# A nanobody against a bacterial DUF2203 protein

The target, a bacterial DUF2203 domain-containing protein (possibly one domain of it): MPRIFTLDEATTLLPRLREIMREMQEKRPALDHLREELLEMARTASGNGRLHEEGLRRKRREARTLAARLNALLAEVNGLGCELKGLEEGLIDFPAEREGRTIYLCWKLGEERIAYWHELDTGFAGRQPL

The starting binder, a nanobody of 121 residues: EVQLVESGGGLVQAGGSLRLSCAASGRTDSINIMGWFRQAPGKERTFVARIVWLFEYTYYADSVKGRFTISRDNAKNTVYLQMNSLKPEDTAIYYCAAKESLNLNAPFEYWGQGTQVTVSS

Predicted starting complex, target first:
Amino acid sequence: MPRIFTLDEATTLLPRLREIMREMQEKRPALDHLREELLEMARTASGNGRLHEEGLRRKRREARTLAARLNALLAEVNGLGCELKGLEEGLIDFPAEREGRTIYLCWKLGEERIAYWHELDTGFAGRQPL
Amino acid sequence: EVQLVESGGGLVQAGGSLRLSCAASGRTDSINIMGWFRQAPGKERTFVARIVWLFEYTYYADSVKGRFTISRDNAKNTVYLQMNSLKPEDTAIYYCAAKESLNLNAPFEYWGQGTQVTVSS
């Protein structure tokens, strides 16, 4: 059974969620860049030398470490009972109750407070003021 | 709607290897997590491995760690399960699964029909 938030409970999580989302938004492009570098190294490799292979192994380890950190941050969001709906957009949903049914309180990174909600199936585009 | 089709199952001797494939079709651009489950005769379906698409982060059941590798095809909506050092205990129907949710703890939403893997002594 998912955690059901009051507005106040969800609001107490925003400082930590801001930290998490900002770190994820920084690290995700870094991971993408690292993977593009790995593809280019593999594409341009003429098959030379121990240094080339050591460089590839080092960058692969860096990518694994970064992916593991991103997954740990995602796991923390889930462990708080929140749902990440869009990393690049910075969208977090909080399961909540409204008029006897489950809905989402909806927050986007950059917004000062949680001011919107939407039905389970309408997403950010369908959000309405509280 | 997402459809998942597994392939690559079969009969193999203990110590051998197999590679399973799962091709996703339909509304695949919203899939965020894919994985493999298995069901041995008379048992409940159990987790084997998953990959978080966005990060390519892999996670394995303890019973297969070091022997199985989940991976994805960068150009296609396909996930693989490379199974090495197979044991008779790995005999099961293997199911591909996928979900749109980024909630690691949420149940998988789409399931394939399964492919049989039989490991003989």

The site is mostly helical. Target M24, L31, L70 and L74, with L84 on a strand and L87 in a loop, offer nonpolar surface, as do the small A67, A68 and A75. Target R28, R35, N71, N78 and E83 supply charges and hydrogen-bonding groups. The starting binder meets them with residues 54–57 of its CDR2 loop and 102–104 of CDR3, numbered sequentially rather than by an antibody scheme.

Every structure and binding outcome here is a computational prediction, with nothing measured. Each step modifies the template, meaning the best design so far, and is compared with it.

Step 1. Binder N103, in CDR3, rests against target N78 and hydrogen-bonds to E83. The short version for N103H: likely much worse binding. Histidine touches both residues but loses the hydrogen bond, perhaps because its larger, rigid ring cannot place a donor where the amide does. The template keeps N103.

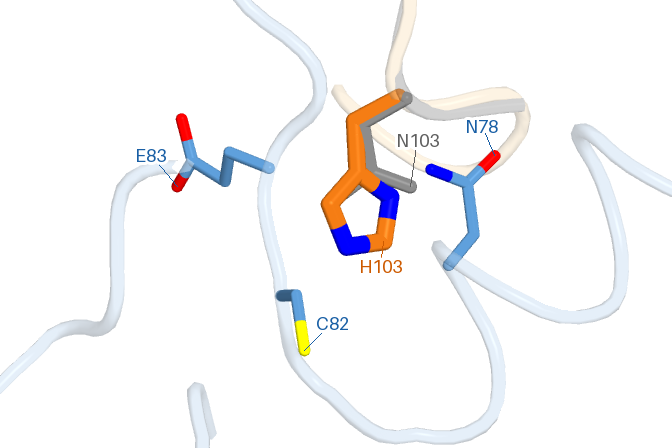
N103H near target N78, C82 and E83, with the old side chain gray, the new one orange and target residues blue. Each close-up shows one of several predicted models, with close polar atoms joined by dashes; the text goes by what most predictions agree on, which may be fewer bonds.

Step 2. The replacement is F55L, in CDR2, where the phenylalanine lies against target M24, A67, L70, N71 and L74 and its backbone hydrogen-bonds to R35. Predicted affinity falls sharply. The variant has no reliable bound structure, so its contacts are unknown. Leucine is nonpolar too, but probably covers too little of this broad patch. F55 stays.

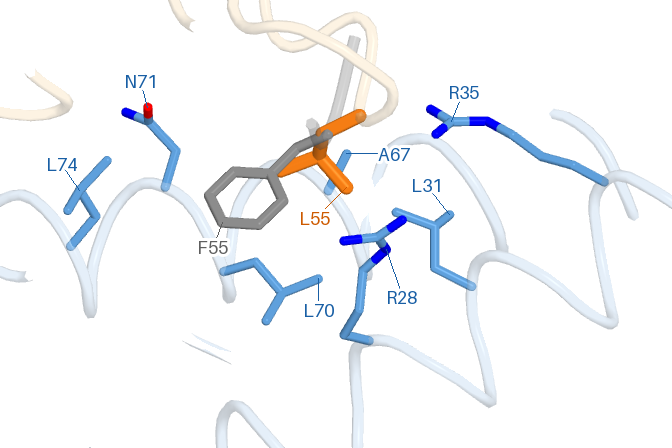
F55L overlaid on the earlier design's pose, among target R28, L31, R35, A67, L70, N71 and L74.

Step 3. F55Y adds a hydroxyl to the same ring, beside target M24, L70 and L74. Carrying it, the binder is predicted to bind far worse than the template. Again no dependable pose emerges. The hydroxyl may crowd the patch or be buried without a partner, and the replacement is dropped.

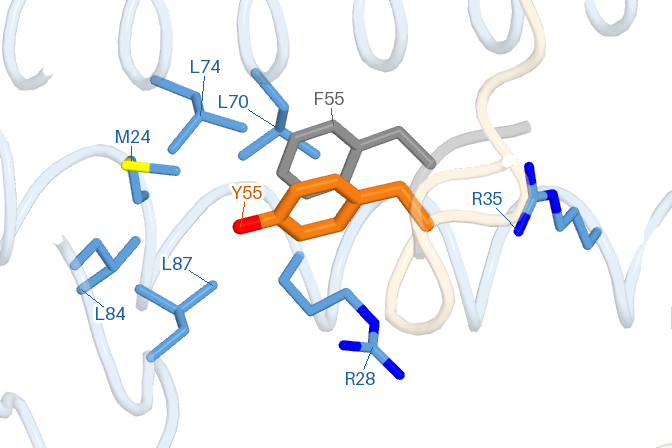
F55Y with target M24, R28, R35, L70, L74, L84 and L87.

Step 4. E56L/Y57H/S101T changes CDR2 and CDR3 together. Binder E56 forms a salt bridge with target R35, Y57 lies against A67, A68 and N71, and S101 only grazes E83. The short version: likely better binding. L56 gives up the salt bridge but still leans on R35, plausibly on the hydrocarbon part of its side chain. H57 and T101 keep their predecessors' contacts, and the backbone of binder L54 gains a hydrogen bond to target R28. No single replacement can take the credit, and all three enter the template.

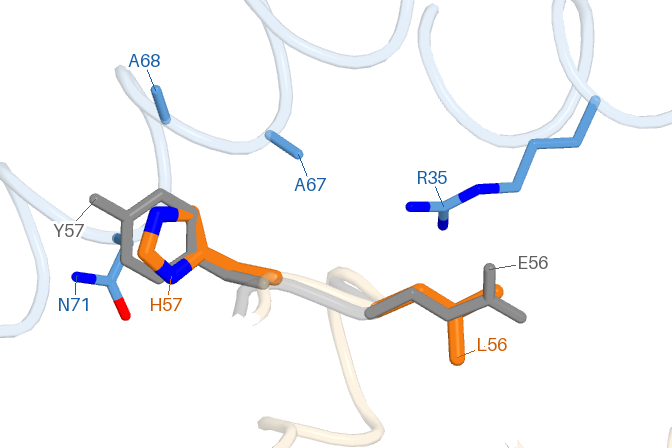
Y57H and E56L beside target R35, A67, A68 and N71.

Step 5. F55L is now made in the updated template, where the ring still touches target M24, A67, L70, N71 and L74. Modelled affinity drops steeply, and the binder cannot be placed with confidence. The same result in two backgrounds suggests that the cause lies with the smaller side chain itself. F55 remains.

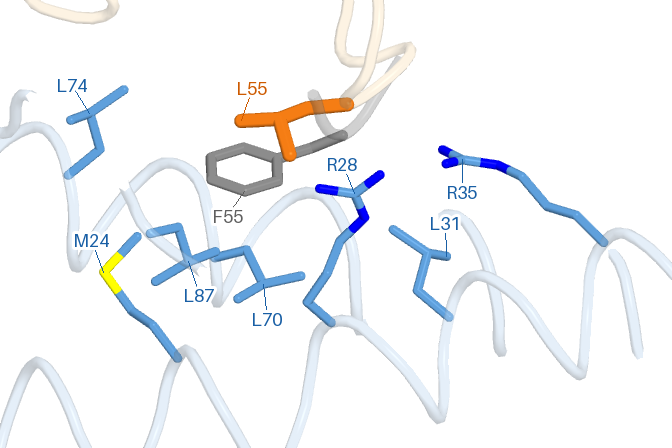
F55L overlaid on the earlier design's pose, with target M24, R28, L31, R35, L70, L74 and L87.

Step 6. N103K replaces an asparagine that, in this template, touches only target N78. With it, the binder is expected to bind worse than the template. Lysine forms a salt bridge with target E83 but leaves N78. An exposed ion pair often gains little because water competes for both charges. With step 1, this suggests that a compact amide fits better than a larger side chain, and N103 is kept.

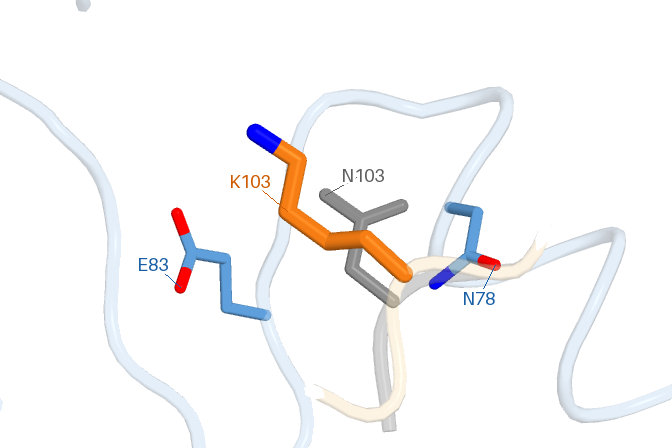
N103K next to target N78 and E83.

Step 7. Binder L54, in CDR2, sits against target R28 and L87, with its backbone hydrogen-bonded to R28. The short version for L54E: likely much worse binding. No trustworthy complex is obtained. Glutamate might seem a natural partner for arginine, but it would probably also bring a charge up against the nonpolar L87. The template is unchanged.

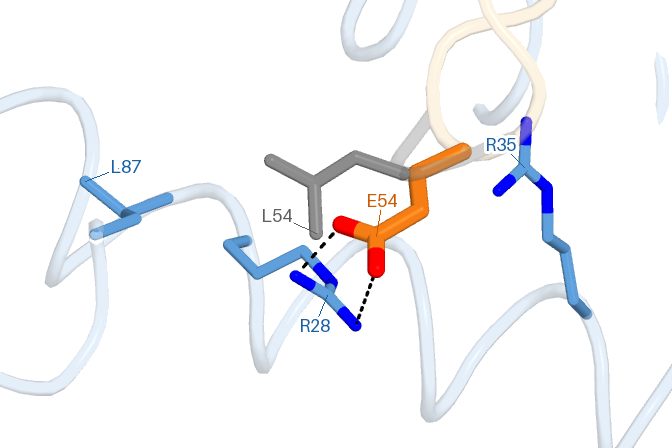
L54E with target R28, R35 and L87.

Step 8. L54F puts an aromatic ring in place of that leucine, beside target R28 and L87. Computed affinity falls a long way. F54 still touches R28 but loses L87, and its backbone bonds to R35 instead. The ring seems to fit poorly and shift the loop, so nonpolar character alone is not enough. L54 stays.

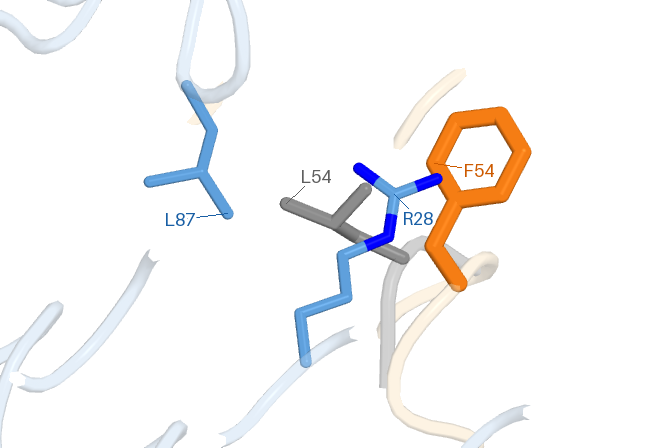
L54F beside target R28 and L87.

Step 9. E100S removes a charge from a CDR3 position with no lasting target contact. Carrying it, the binder is predicted to bind about as well as the template. Serine makes no steady contact either. The L54 hydrogen bond to target R28 and the F55 contact with target A67 both disappear, which suggests that neither is decisive. The replacement is not carried forward.

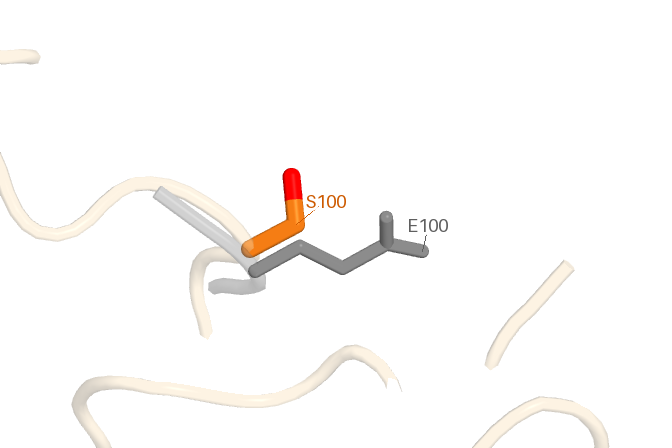
E100S, with no target residue near enough to draw.

Step 10. E109K reverses the charge of another CDR3 residue that does not steadily touch the target. The short version: likely no change in binding. Lysine also stays clear, which probably explains the indifference, although binder F55 again loses target A67. The template keeps E109.

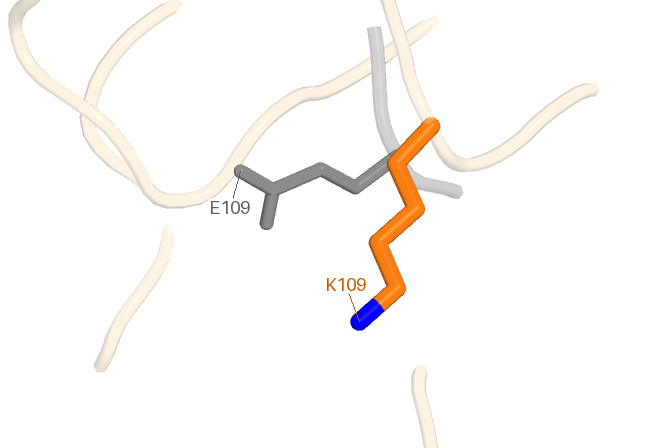
E109K, with no target residue within drawing range.

Step 11. Through L54Y, the leucine against target R28 and L87 becomes a ring with a polar tip. Predicted affinity declines steeply. Like F54, Y54 keeps R28, loses L87 and moves its backbone hydrogen bond to R35. The shared pattern points to the ring's bulk and shape more than to the hydroxyl. L54 is retained.

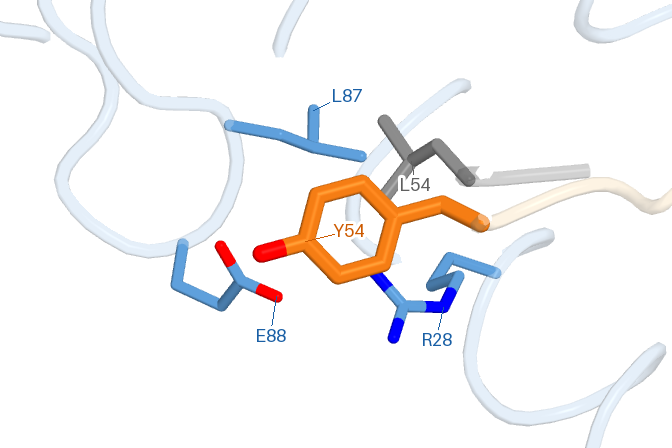
L54Y with target R28, L87 and E88.

Step 12. In F55Y/T101Q/L102K, the outgoing F55 covers the patch around target L70 and L74, T101 brushes E83, and L102 rests on L74 and L84. With these replacements, the binder is expected to bind far worse than the template. Its pose is too uncertain to read. F55Y alone does comparable damage in step 3, so the other two cannot be judged, though a lysine between target leucines looks unfavorable. None is kept.

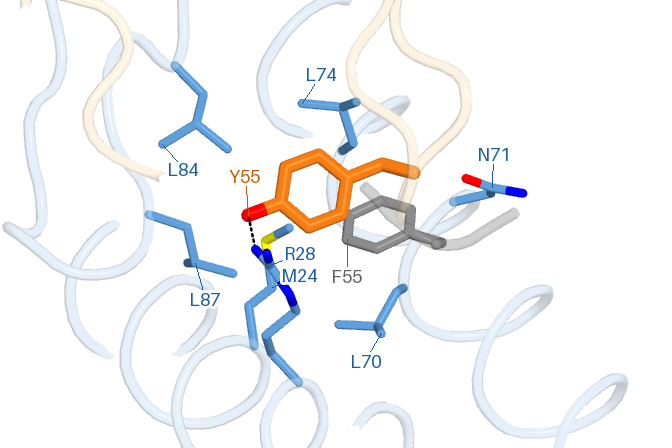
F55Y from this step, with target M24, R28, L70, N71, L74, L84 and L87.

Step 13. Binder L104, in CDR3, lies against target L74 and A75, and its backbone hydrogen-bonds to N78. The short version for L104I: likely worse binding. Isoleucine preserves these contacts, while binder F55 and H57 both lose target A67. Branching closer to the backbone may tilt the binder a little, enough to be felt in CDR2. L104 stays.

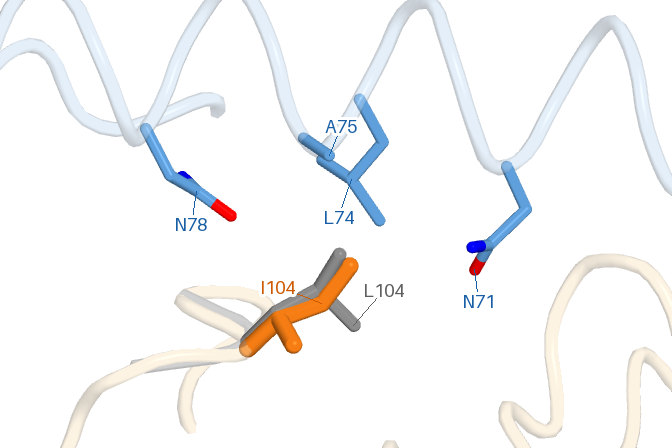
L104I among target N71, L74, A75 and N78.

Step 14. W53L shrinks a CDR2 residue that adjoins binder L54 but has no persistent target contact. Modelled affinity rises. L53 has no such contact either, so the contacts do not explain the gain; the smaller residue might let the loop settle differently. W53L joins the template.

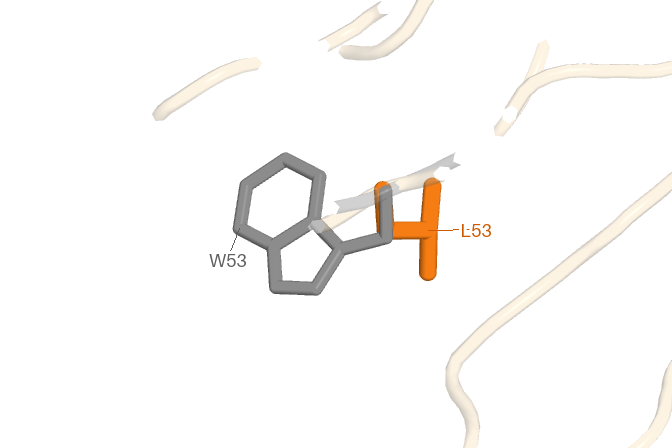
W53L, with no target residue close enough to show.

Step 15. L54E/F55M/L102M replaces L54, which touches target R28 and L87; F55, now touching M24, L70, N71 and L74; and L102, which touches L74 and L84. So modified, the binder is predicted to bind much worse than the template. No credible pose is found. L54E could account for this by itself, given step 7, so little is learned about either methionine. All three are discarded.

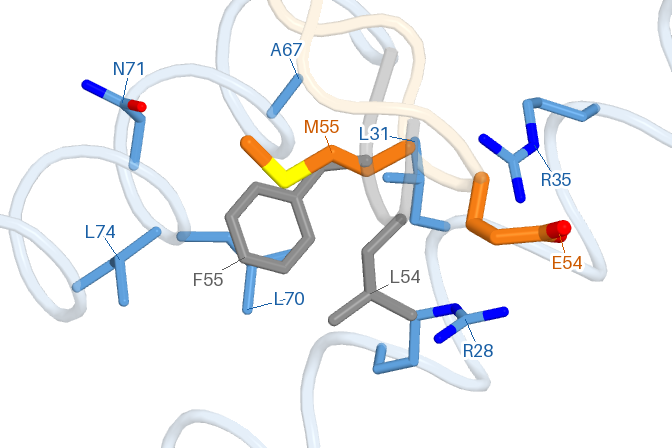
F55M and L54E overlaid on the earlier design's pose, with target R28, L31, R35, A67, L70, N71 and L74.

Step 16. N32K adds a positive charge in CDR1, where the asparagine has no regular contact with the target. The short version: likely better binding. K32 gains no steady partner, and binder F55 loses target M24, so the contacts leave the improvement unexplained. N32K is carried forward.

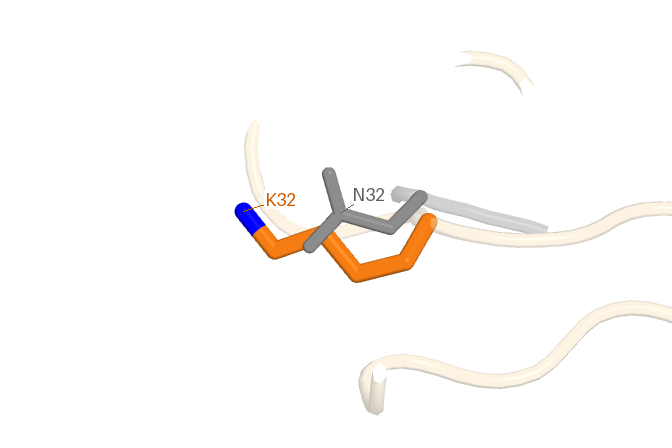
N32K, with no target residue near enough to appear.

Step 17. L102I moves the branch point of the CDR3 side chain resting on target L74 and L84. Predicted affinity falls sharply. I102 touches the same leucines, but binder L54 loses both its contact with target L87 and its hydrogen bond to R28. The altered shape may displace the neighboring CDR2 loop. The template keeps L102.

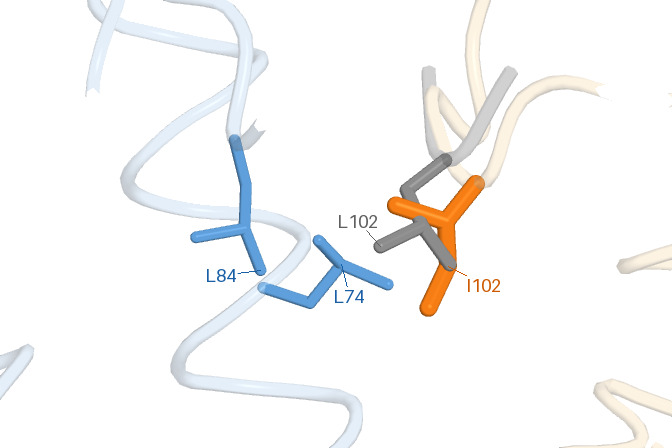
L102I against target L74 and L84.

The best design overall is the one from step 16, carrying N32K/W53L/E56L/Y57H/S101T. It has a confidently modelled interface and is predicted to bind far better than the starting nanobody.

Its sequence: EVQLVESGGGLVQAGGSLRLSCAASGRTDSIKIMGWFRQAPGKERTFVARIVLLFLHTYYADSVKGRFTISRDNAKNTVYLQMNSLKPEDTAIYYCAAKETLNLNAPFEYWGQGTQVTVSS

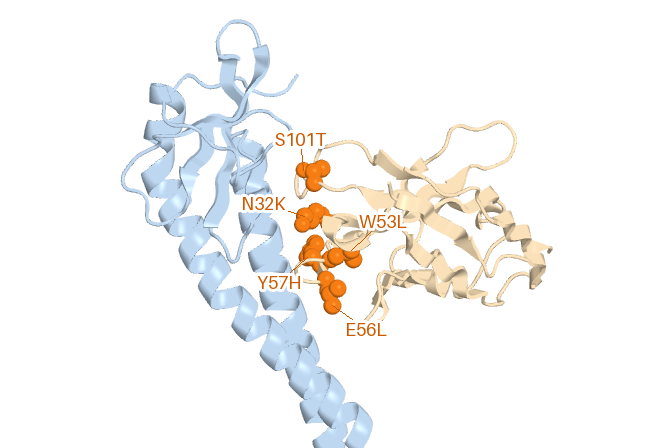
The final complex, with the target pale blue, the binder pale orange and side chains that differ from the start as orange spheres.

The predictions favor a closely fitted nonpolar core around target L74. Binder position 55 does best with phenylalanine, against target L70, N71 and L74. Leucine is favored at 54, against R28 and L87; at 102, against L74 and L84; and at 104, against L74 and A75, with a backbone hydrogen bond to N78.

At the rim, they favor asparagine at binder 103. They also favor L56 against target R35 and H57 against A67, A68 and N71, with a hydrogen bond to N71 in the final model, although these two are tested only together with T101. Away from direct contact, L53 and K32 improve predicted binding, while the replacements at 100 and 109 make little difference.

The predictions argue against leucine or tyrosine at binder 55, glutamate or an aromatic ring at 54, isoleucine at 102 or 104, and histidine or lysine at 103. On this target they appear to reward exact nonpolar shape more than added salt bridges.